Our nanobody covers a patch on probable prefoldin subunit 4, from Eimeriidae: one face of a helix near the N-terminus, the loop leading into it, and the tail at the far end of the chain.

Here is the target: MASEIDVSEEAQKRLCRFSYLSHSIGTMEERLAVLKKKITALSDASEEVEVSFTDDDLWIKVGQSCYVQQSADGVQEHLSAAQEETRAELRKLDNTLAAYRSEMLELKAKLYAEFGNRVNLDK

And here is the starting nanobody: QVQLQESGGGLVQPGGSLRLSCAASGDVSSIIFVGWYRQSPGKQRELVATINSGGSTYHVYSVKGRFTISRENAKNAWYLQMNSLKPEDTGVYYCHAFSRSYGQSWGQGTQVTVSS

Backbone model:
Amino acid sequence: MASEIDVSEEAQKRLCRFSYLSHSIGTMEERLAVLKKKITALSDASEEVEVSFTDDDLWIKVGQSCYVQQSADGVQEHLSAAQEETRAELRKLDNTLAAYRSEMLELKAKLYAEFGNRVNLDK
Amino acid sequence: QVQLQESGGGLVQPGGSLRLSCAASGDVSSIIFVGWYRQSPGKQRELVATINSGGSTYHVYSVKGRFTISRENAKNAWYLQMNSLKPEDTGVYYCHAFSRSYGQSWGQGTQVTVSS
Repeated sequence: MASEIDVSEEAQKRLCRFSYLSHSIGTMEERLAVLKKKITALSDASEEVEVSFTDDDLWIKVGQSCYVQQSADGVQEHLSAAQEETRAELRKLDNTLAAYRSEMLELKAKLYAEFGNRVNLDK
Repeated sequence: QVQLQESGGGLVQPGGSLRLSCAASGDVSSIIFVGWYRQSPGKQRELVATINSGGSTYHVYSVKGRFTISRENAKNAWYLQMNSLKPEDTGVYYCHAFSRSYGQSWGQGTQVTVSS
């Protein structure tokens, strides 16, 4: 009876790659959401500093009762650097994610051609 | 569903041996193959070895001859015997099962550290 699935070595490798890609895509999507929230928070902070700008230094709360004196330009440079770093990570993540999704689609096609509905790949 | 629990990790010197175990529970009859992956700090999770329901195995080149994947049907358990360990084998080792009904399942990982 041919109903038992006996997975060839090549099919094992493809299913293993599919499993890795599926897990990695999920992890990267979670990281992407975190980075998008960080970009929004940094943009909000930069706008708040911009509307508060004067020639005087700013007092920035860094804890419940701790303040640090910084110029508005110094704060904006720090925020701009953090934004650029975050956007760079986001771009790299987007590129990798797109490549993994494309590879996973190709693997799904090969696996469905070999196994049909005998294997659930829509997890 | 399928649940996996790894054990057997630890600290060993180069040249030493460890045996990792993976115990499966739940719908274990749906499992079509089991594998071990590892992840070193700062690197991607990579395949180490697989074994299917018929007992056919595959080992990646870097561990071939040193690591052996095996299964014990009576206990719904799979093993990775790791011999001649090297510092580059250091990482978290994950058990993986692929179910025809439920797709992939992963354990939480067990740390293997190879250091003098």

Numbering is sequential along each chain, with no antibody scheme. All the structures and effects we discuss are a model's predictions, plausible but untested. Each mutant is made from, and compared with, the best binder so far, which we call the reference.

## Mutant 1: G103Y

We begin in the binder's CDR3, where G103 just grazes the target's N120. With tyrosine there, engagement likely fades. The model cannot place this mutant reliably; perhaps the loop needs glycine's flexibility or small size.

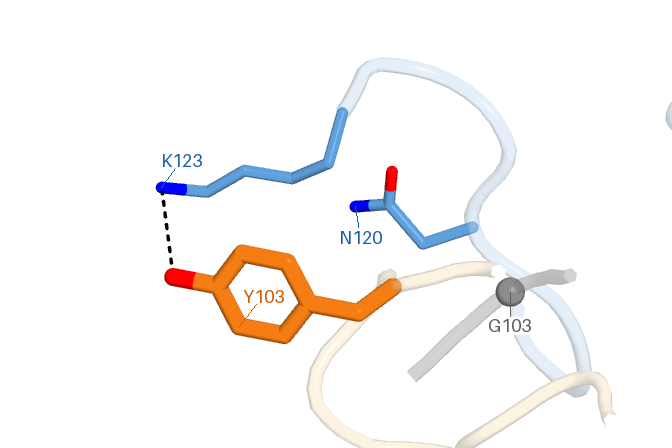
G103Y beside target N120 and K123, with the old side chain gray, the new one orange and target residues blue. The close-ups each come from a single predicted structure, whose polar contacts are dashed; the text goes by what most predictions agree on, which may be fewer bonds.

## Mutant 2: F98L

Also in CDR3, F98 rests against the target's hydrophobic L15, F18, V119 and L121. With leucine, predicted binding suffers. No dependable structure emerges, but leucine probably covers less of that cluster than a broad ring does.

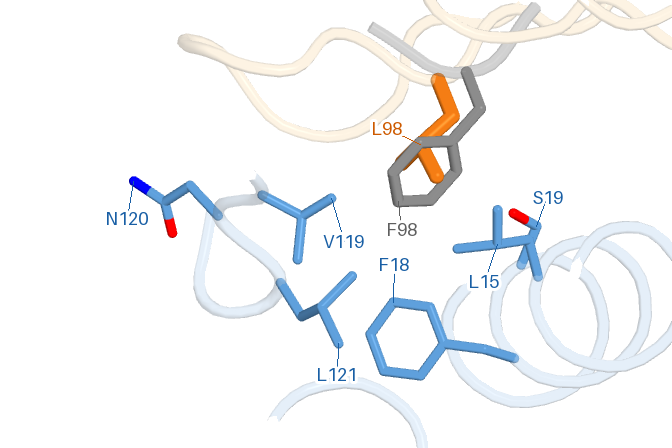
F98L among target L15, F18, V119 and L121.

## Mutant 3: S53E

In CDR2, S53 brushes the target's E4 and I5. After S53E, the binder is expected to hold on more loosely than the reference. Its placement is uncertain, though repulsion from the target's acidic E4 is plausible.

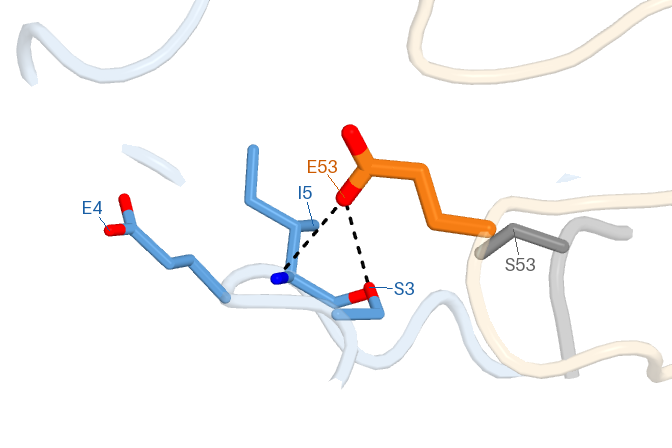
S53E near target S3, E4 and I5.

## Mutant 4: Q104E

Q104, in CDR3, lies against the target's S19 and hydrogen-bonds to its S22. Affinity with glutamate is estimated to be lower than the reference's. We have no clear geometry, but the swap removes a hydrogen-bond donor and adds a charge that may be costly to bury.

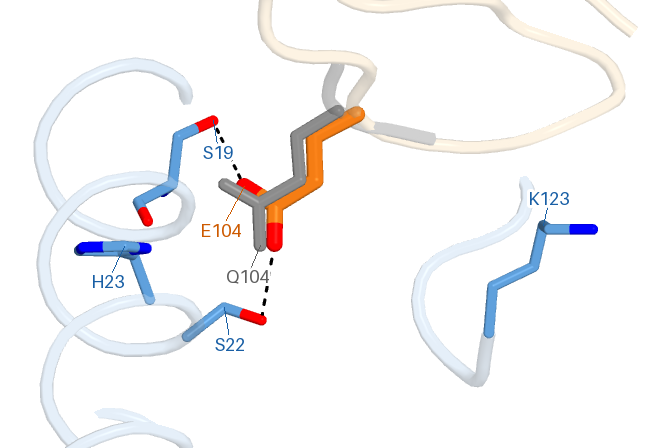
Q104E with target S19, S22, H23 and K123.

## Mutant 5: F98V

Now valine replaces the F98 ring that meets the target's L15, F18, V119 and L121. Carrying F98V, the binder is impaired in predicted binding. The complex is unresolved; presumably valine is too short to bridge helix and tail.

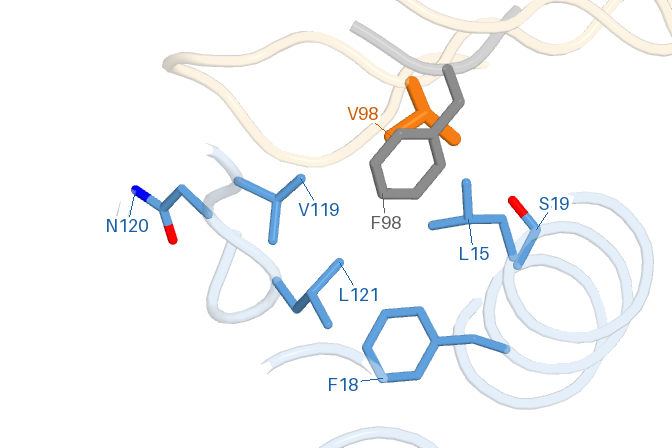
F98V among target L15, F18, V119 and L121.

## Mutant 6: Y58A

Y58, in CDR2, leans on the target's E9 and K13. With alanine in place, the modelled engagement is worse than the reference's. New contacts are unclear, but a methyl group probably cannot replace the ring's packing along those long side chains.

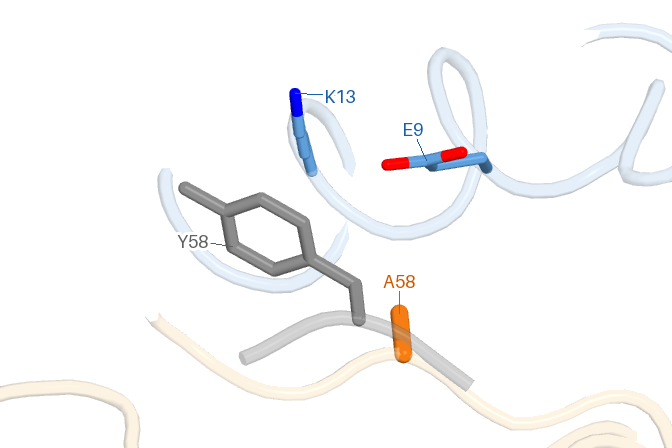
Y58A beside target E9 and K13.

## Mutant 7: S101G

The backbone of S101, in CDR3, hydrogen-bonds to the target's N120. On changing to glycine, engagement likely weakens. The model settles on no arrangement. Glycine could make the same bond, so I suspect it loosens the loop. Our reference is still the starting design.

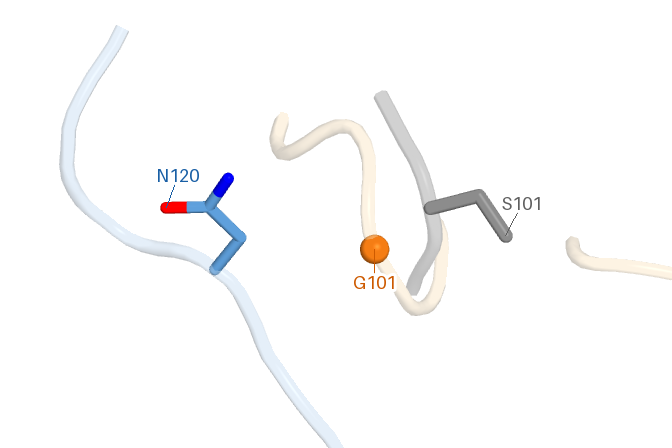
S101G next to target N120.

## Mutant 8: F33I+I51L

Here we have a pair. F33, in CDR1, sits against the target's L15 and C16, while I51, in CDR2, only skims its Q12. Predicted binding improves greatly, and this becomes the reference.

I33 keeps the target's L15 but gives up C16, and L51 still only skims Q12. Around them, the binder closes in on that same Q12: T50 gains packing, N52 a hydrogen bond, and S56 a hydrogen bond through its backbone. Meanwhile, binder Y37 loses its packing against target C16, and binder Y58 against target E9. A smaller residue at 33 may let CDR2 settle differently, but we cannot credit either mutation alone.

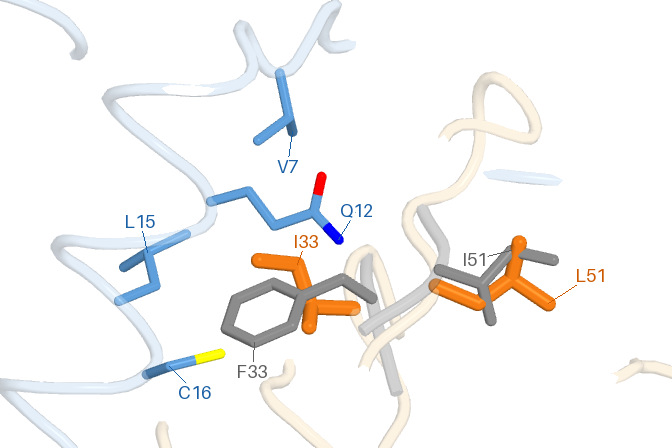
F33I+I51L with target V7, Q12, L15 and C16.

## Mutant 9: Q104L

Back to Q104, which touches the target's S19 and hydrogen-bonds to its S22. After Q104L, the computed grip is far looser than the reference's. No trustworthy structure results, but leucine cannot make that bond. Together with glutamate, this suggests the site prefers a neutral, polar side chain.

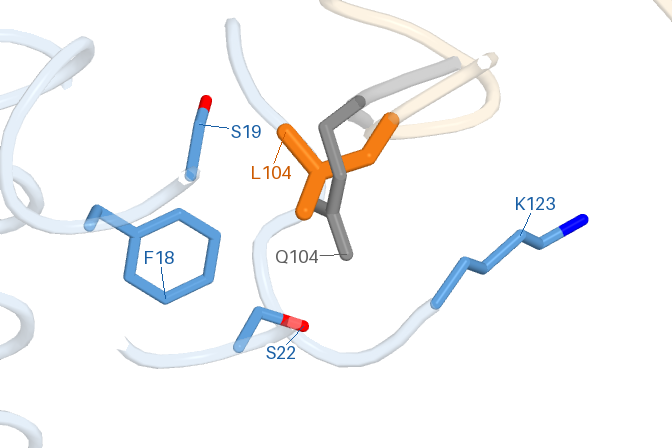
Q104L near target F18, S19, S22 and K123.

## Mutant 10: I32V+S53V

I32, in CDR1, now contacts the target's S3 and V7, and S53 lightly touches its I5. With valine at both positions, estimated affinity is far below the reference's. The binding mode is uncertain. Lost packing at 32 or the lost hydroxyl at 53 could be responsible.

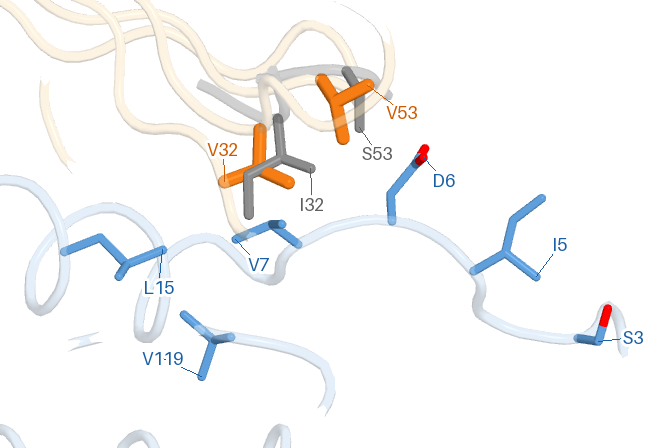
I32V+S53V with target S3, I5, V7 and L15.

## Mutant 11: S56T

S56, in CDR2, hydrogen-bonds through its backbone to the target's Q12. Carrying threonine, the binder is improved in predicted binding, so we keep the mutation. T56 makes the same bond, and the contacts do not explain the gain. Its branched side chain might steady the loop.

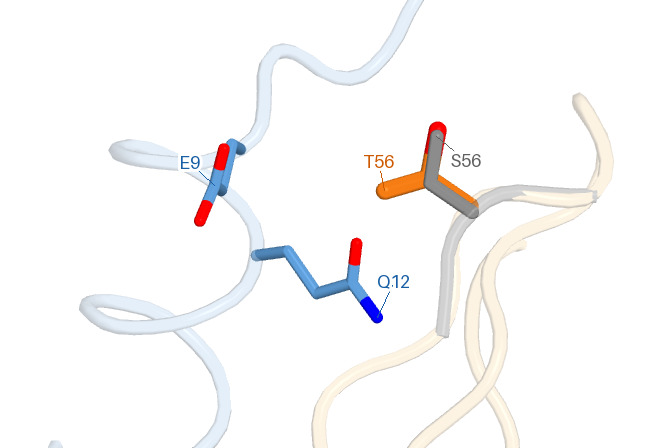
S56T beside target E9 and Q12.

## Mutant 12: F98Y

This mutation adds a hydroxyl to F98, currently nestled against the target's L15, F18 and L121. With tyrosine in place, the target is predicted to be engaged far worse than by the reference.

Y98 keeps the target's L15 and F18 and hydrogen-bonds to its N120 backbone, but loses L121. Notice that a new hydrogen bond need not help: it probably fails to repay the lost packing and the cost of burying a polar group.

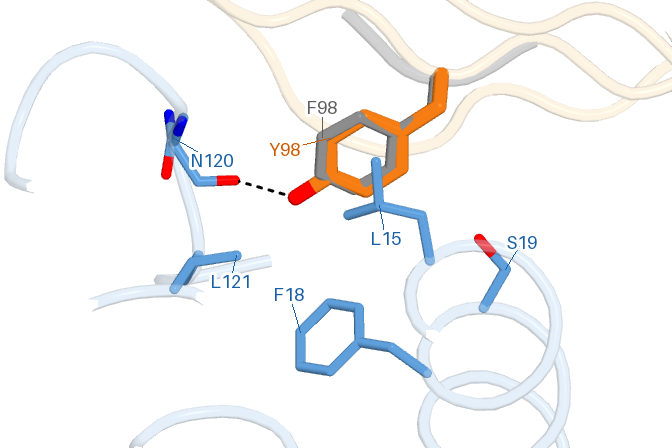
F98Y among target L15, F18, N120 and L121.

## Mutant 13: I31R

I31, in CDR1, has no consistent contact with the target. With arginine, engagement likely fades sharply. The model finds no convincing fit, and contacts offer no explanation; isoleucine may support the shape of CDR1.

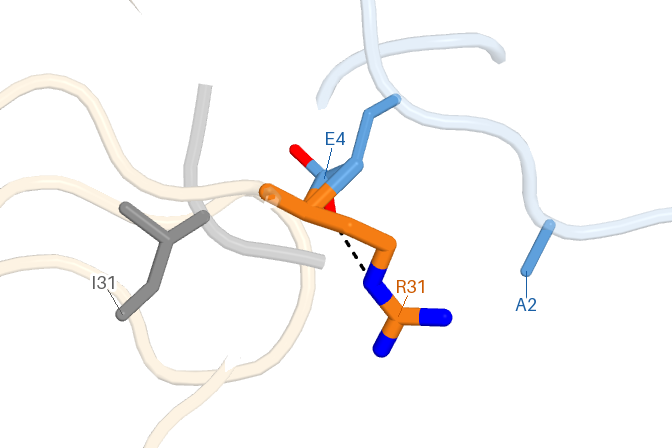
I31R near target A2 and E4.

## Mutant 14: R100M

R100, in CDR3, lies along the target's I5 and V119 and pairs backbone to backbone with its N120. With methionine, modelled binding improves, giving us a new reference.

M100 keeps those contacts and adds the target's F115 and R118. Elsewhere, binder I32 reaches target L15, while binder S53 and the I31 backbone hydrogen-bond to the backbone of target A2. Methionine plausibly suits this largely hydrophobic patch, and avoids a positive charge near the target's R118.

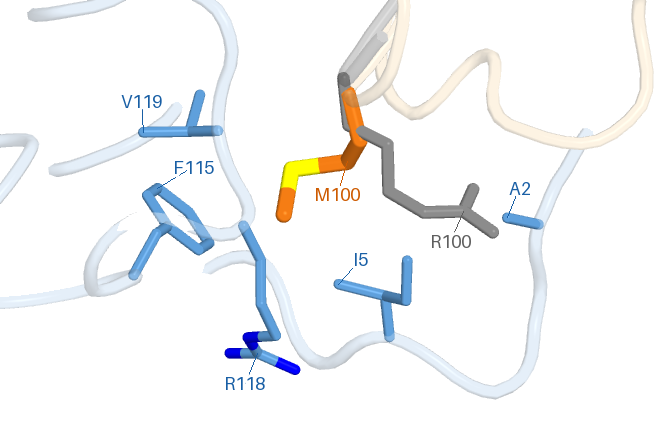
R100M with target I5, F115, R118 and V119.

## Mutant 15: I32V+F98L

I32 now meets the target's I5, V7 and L15, and F98 its L15, F18, V119 and L121. After both mutations, the binder is expected to hold on far more loosely than the reference. We get no reliable complex, but trimming these side chains may leave the hydrophobic interface underfilled.

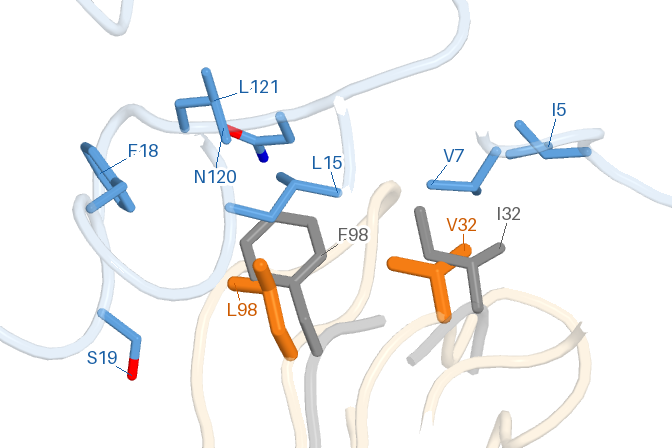
I32V+F98L among target I5, V7, L15, F18 and L121.

## Mutant 16: F98L

Now take F98L alone in the current reference, where the ring touches the target's L15, F18, V119 and L121. Its affinity is estimated to be far lower. Again the placement is unclear, and lost ring packing is the likely cause. So F98L suffices for a large loss, while the effect of I32V alone remains unknown.

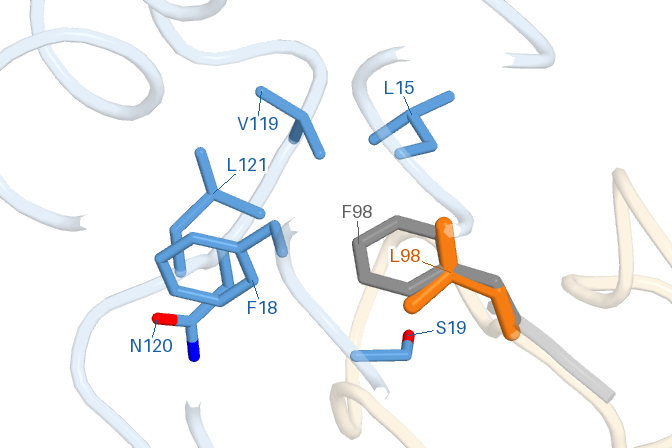
F98L with target L15, F18, V119 and L121.

## Mutant 17: S29D

S29, in CDR1, makes glancing contact with the target's M1 and A2. Carrying aspartate, the binder is essentially unchanged in predicted binding, and the reference stays. D29 grazes the same residues, probably leaving its charge in solvent.

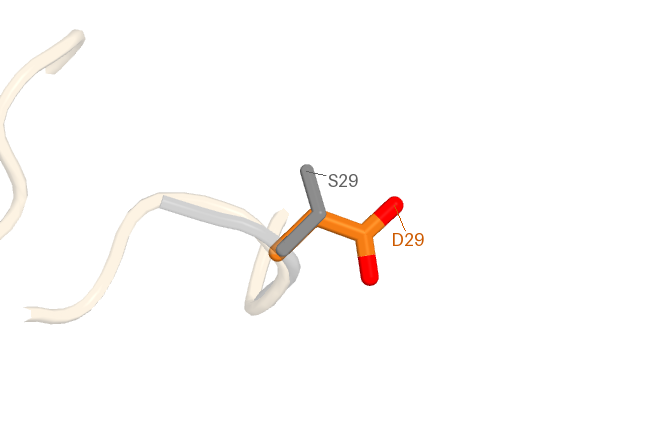
S29D, with no target residue close enough to be drawn.

## What this target wants

The best design overall carries F33I+I51L+S56T+R100M and is predicted to bind far better than the start, with a confidently modelled interface.

Here is its sequence: QVQLQESGGGLVQPGGSLRLSCAASGDVSSIIIVGWYRQSPGKQRELVATLNSGGTTYHVYSVKGRFTISRENAKNAWYLQMNSLKPEDTGVYYCHAFSMSYGQSWGQGTQVTVSS

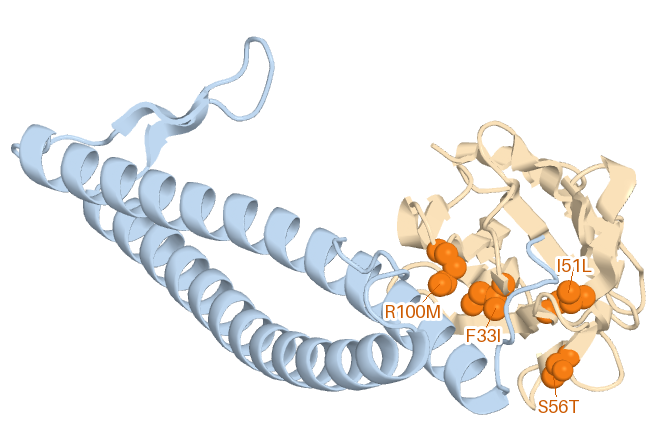
The whole final complex, target pale blue and binder pale orange, with side chains that differ from the start as orange spheres.

The predictions favor a well-filled hydrophobic centre. That means phenylalanine at binder position 98, spanning the target's L15, F18, V119 and L121, and methionine at 100, reaching its I5, F115, R118 and V119. Isoleucines at 32 and 33 share the target's L15, though I33 is tested only together with L51.

Around that centre, they favor neutral polar partners: binder N52 and T56 for the target's Q12, and binder Q104 for its S22. The binder's backbone at 100 and 101 holds the target's N120. Framework residues Y37, Q44, R45, L47 and W106 also line the target helix, but no mutant tests them.

As for what to avoid, the predictions argue against shrinking F98 or giving it a hydroxyl, against glutamate at 53 or 104, and against leucine at 104 or alanine at 58. They also favor keeping I31, S101 and G103, which may matter by shaping the loops that present everything else.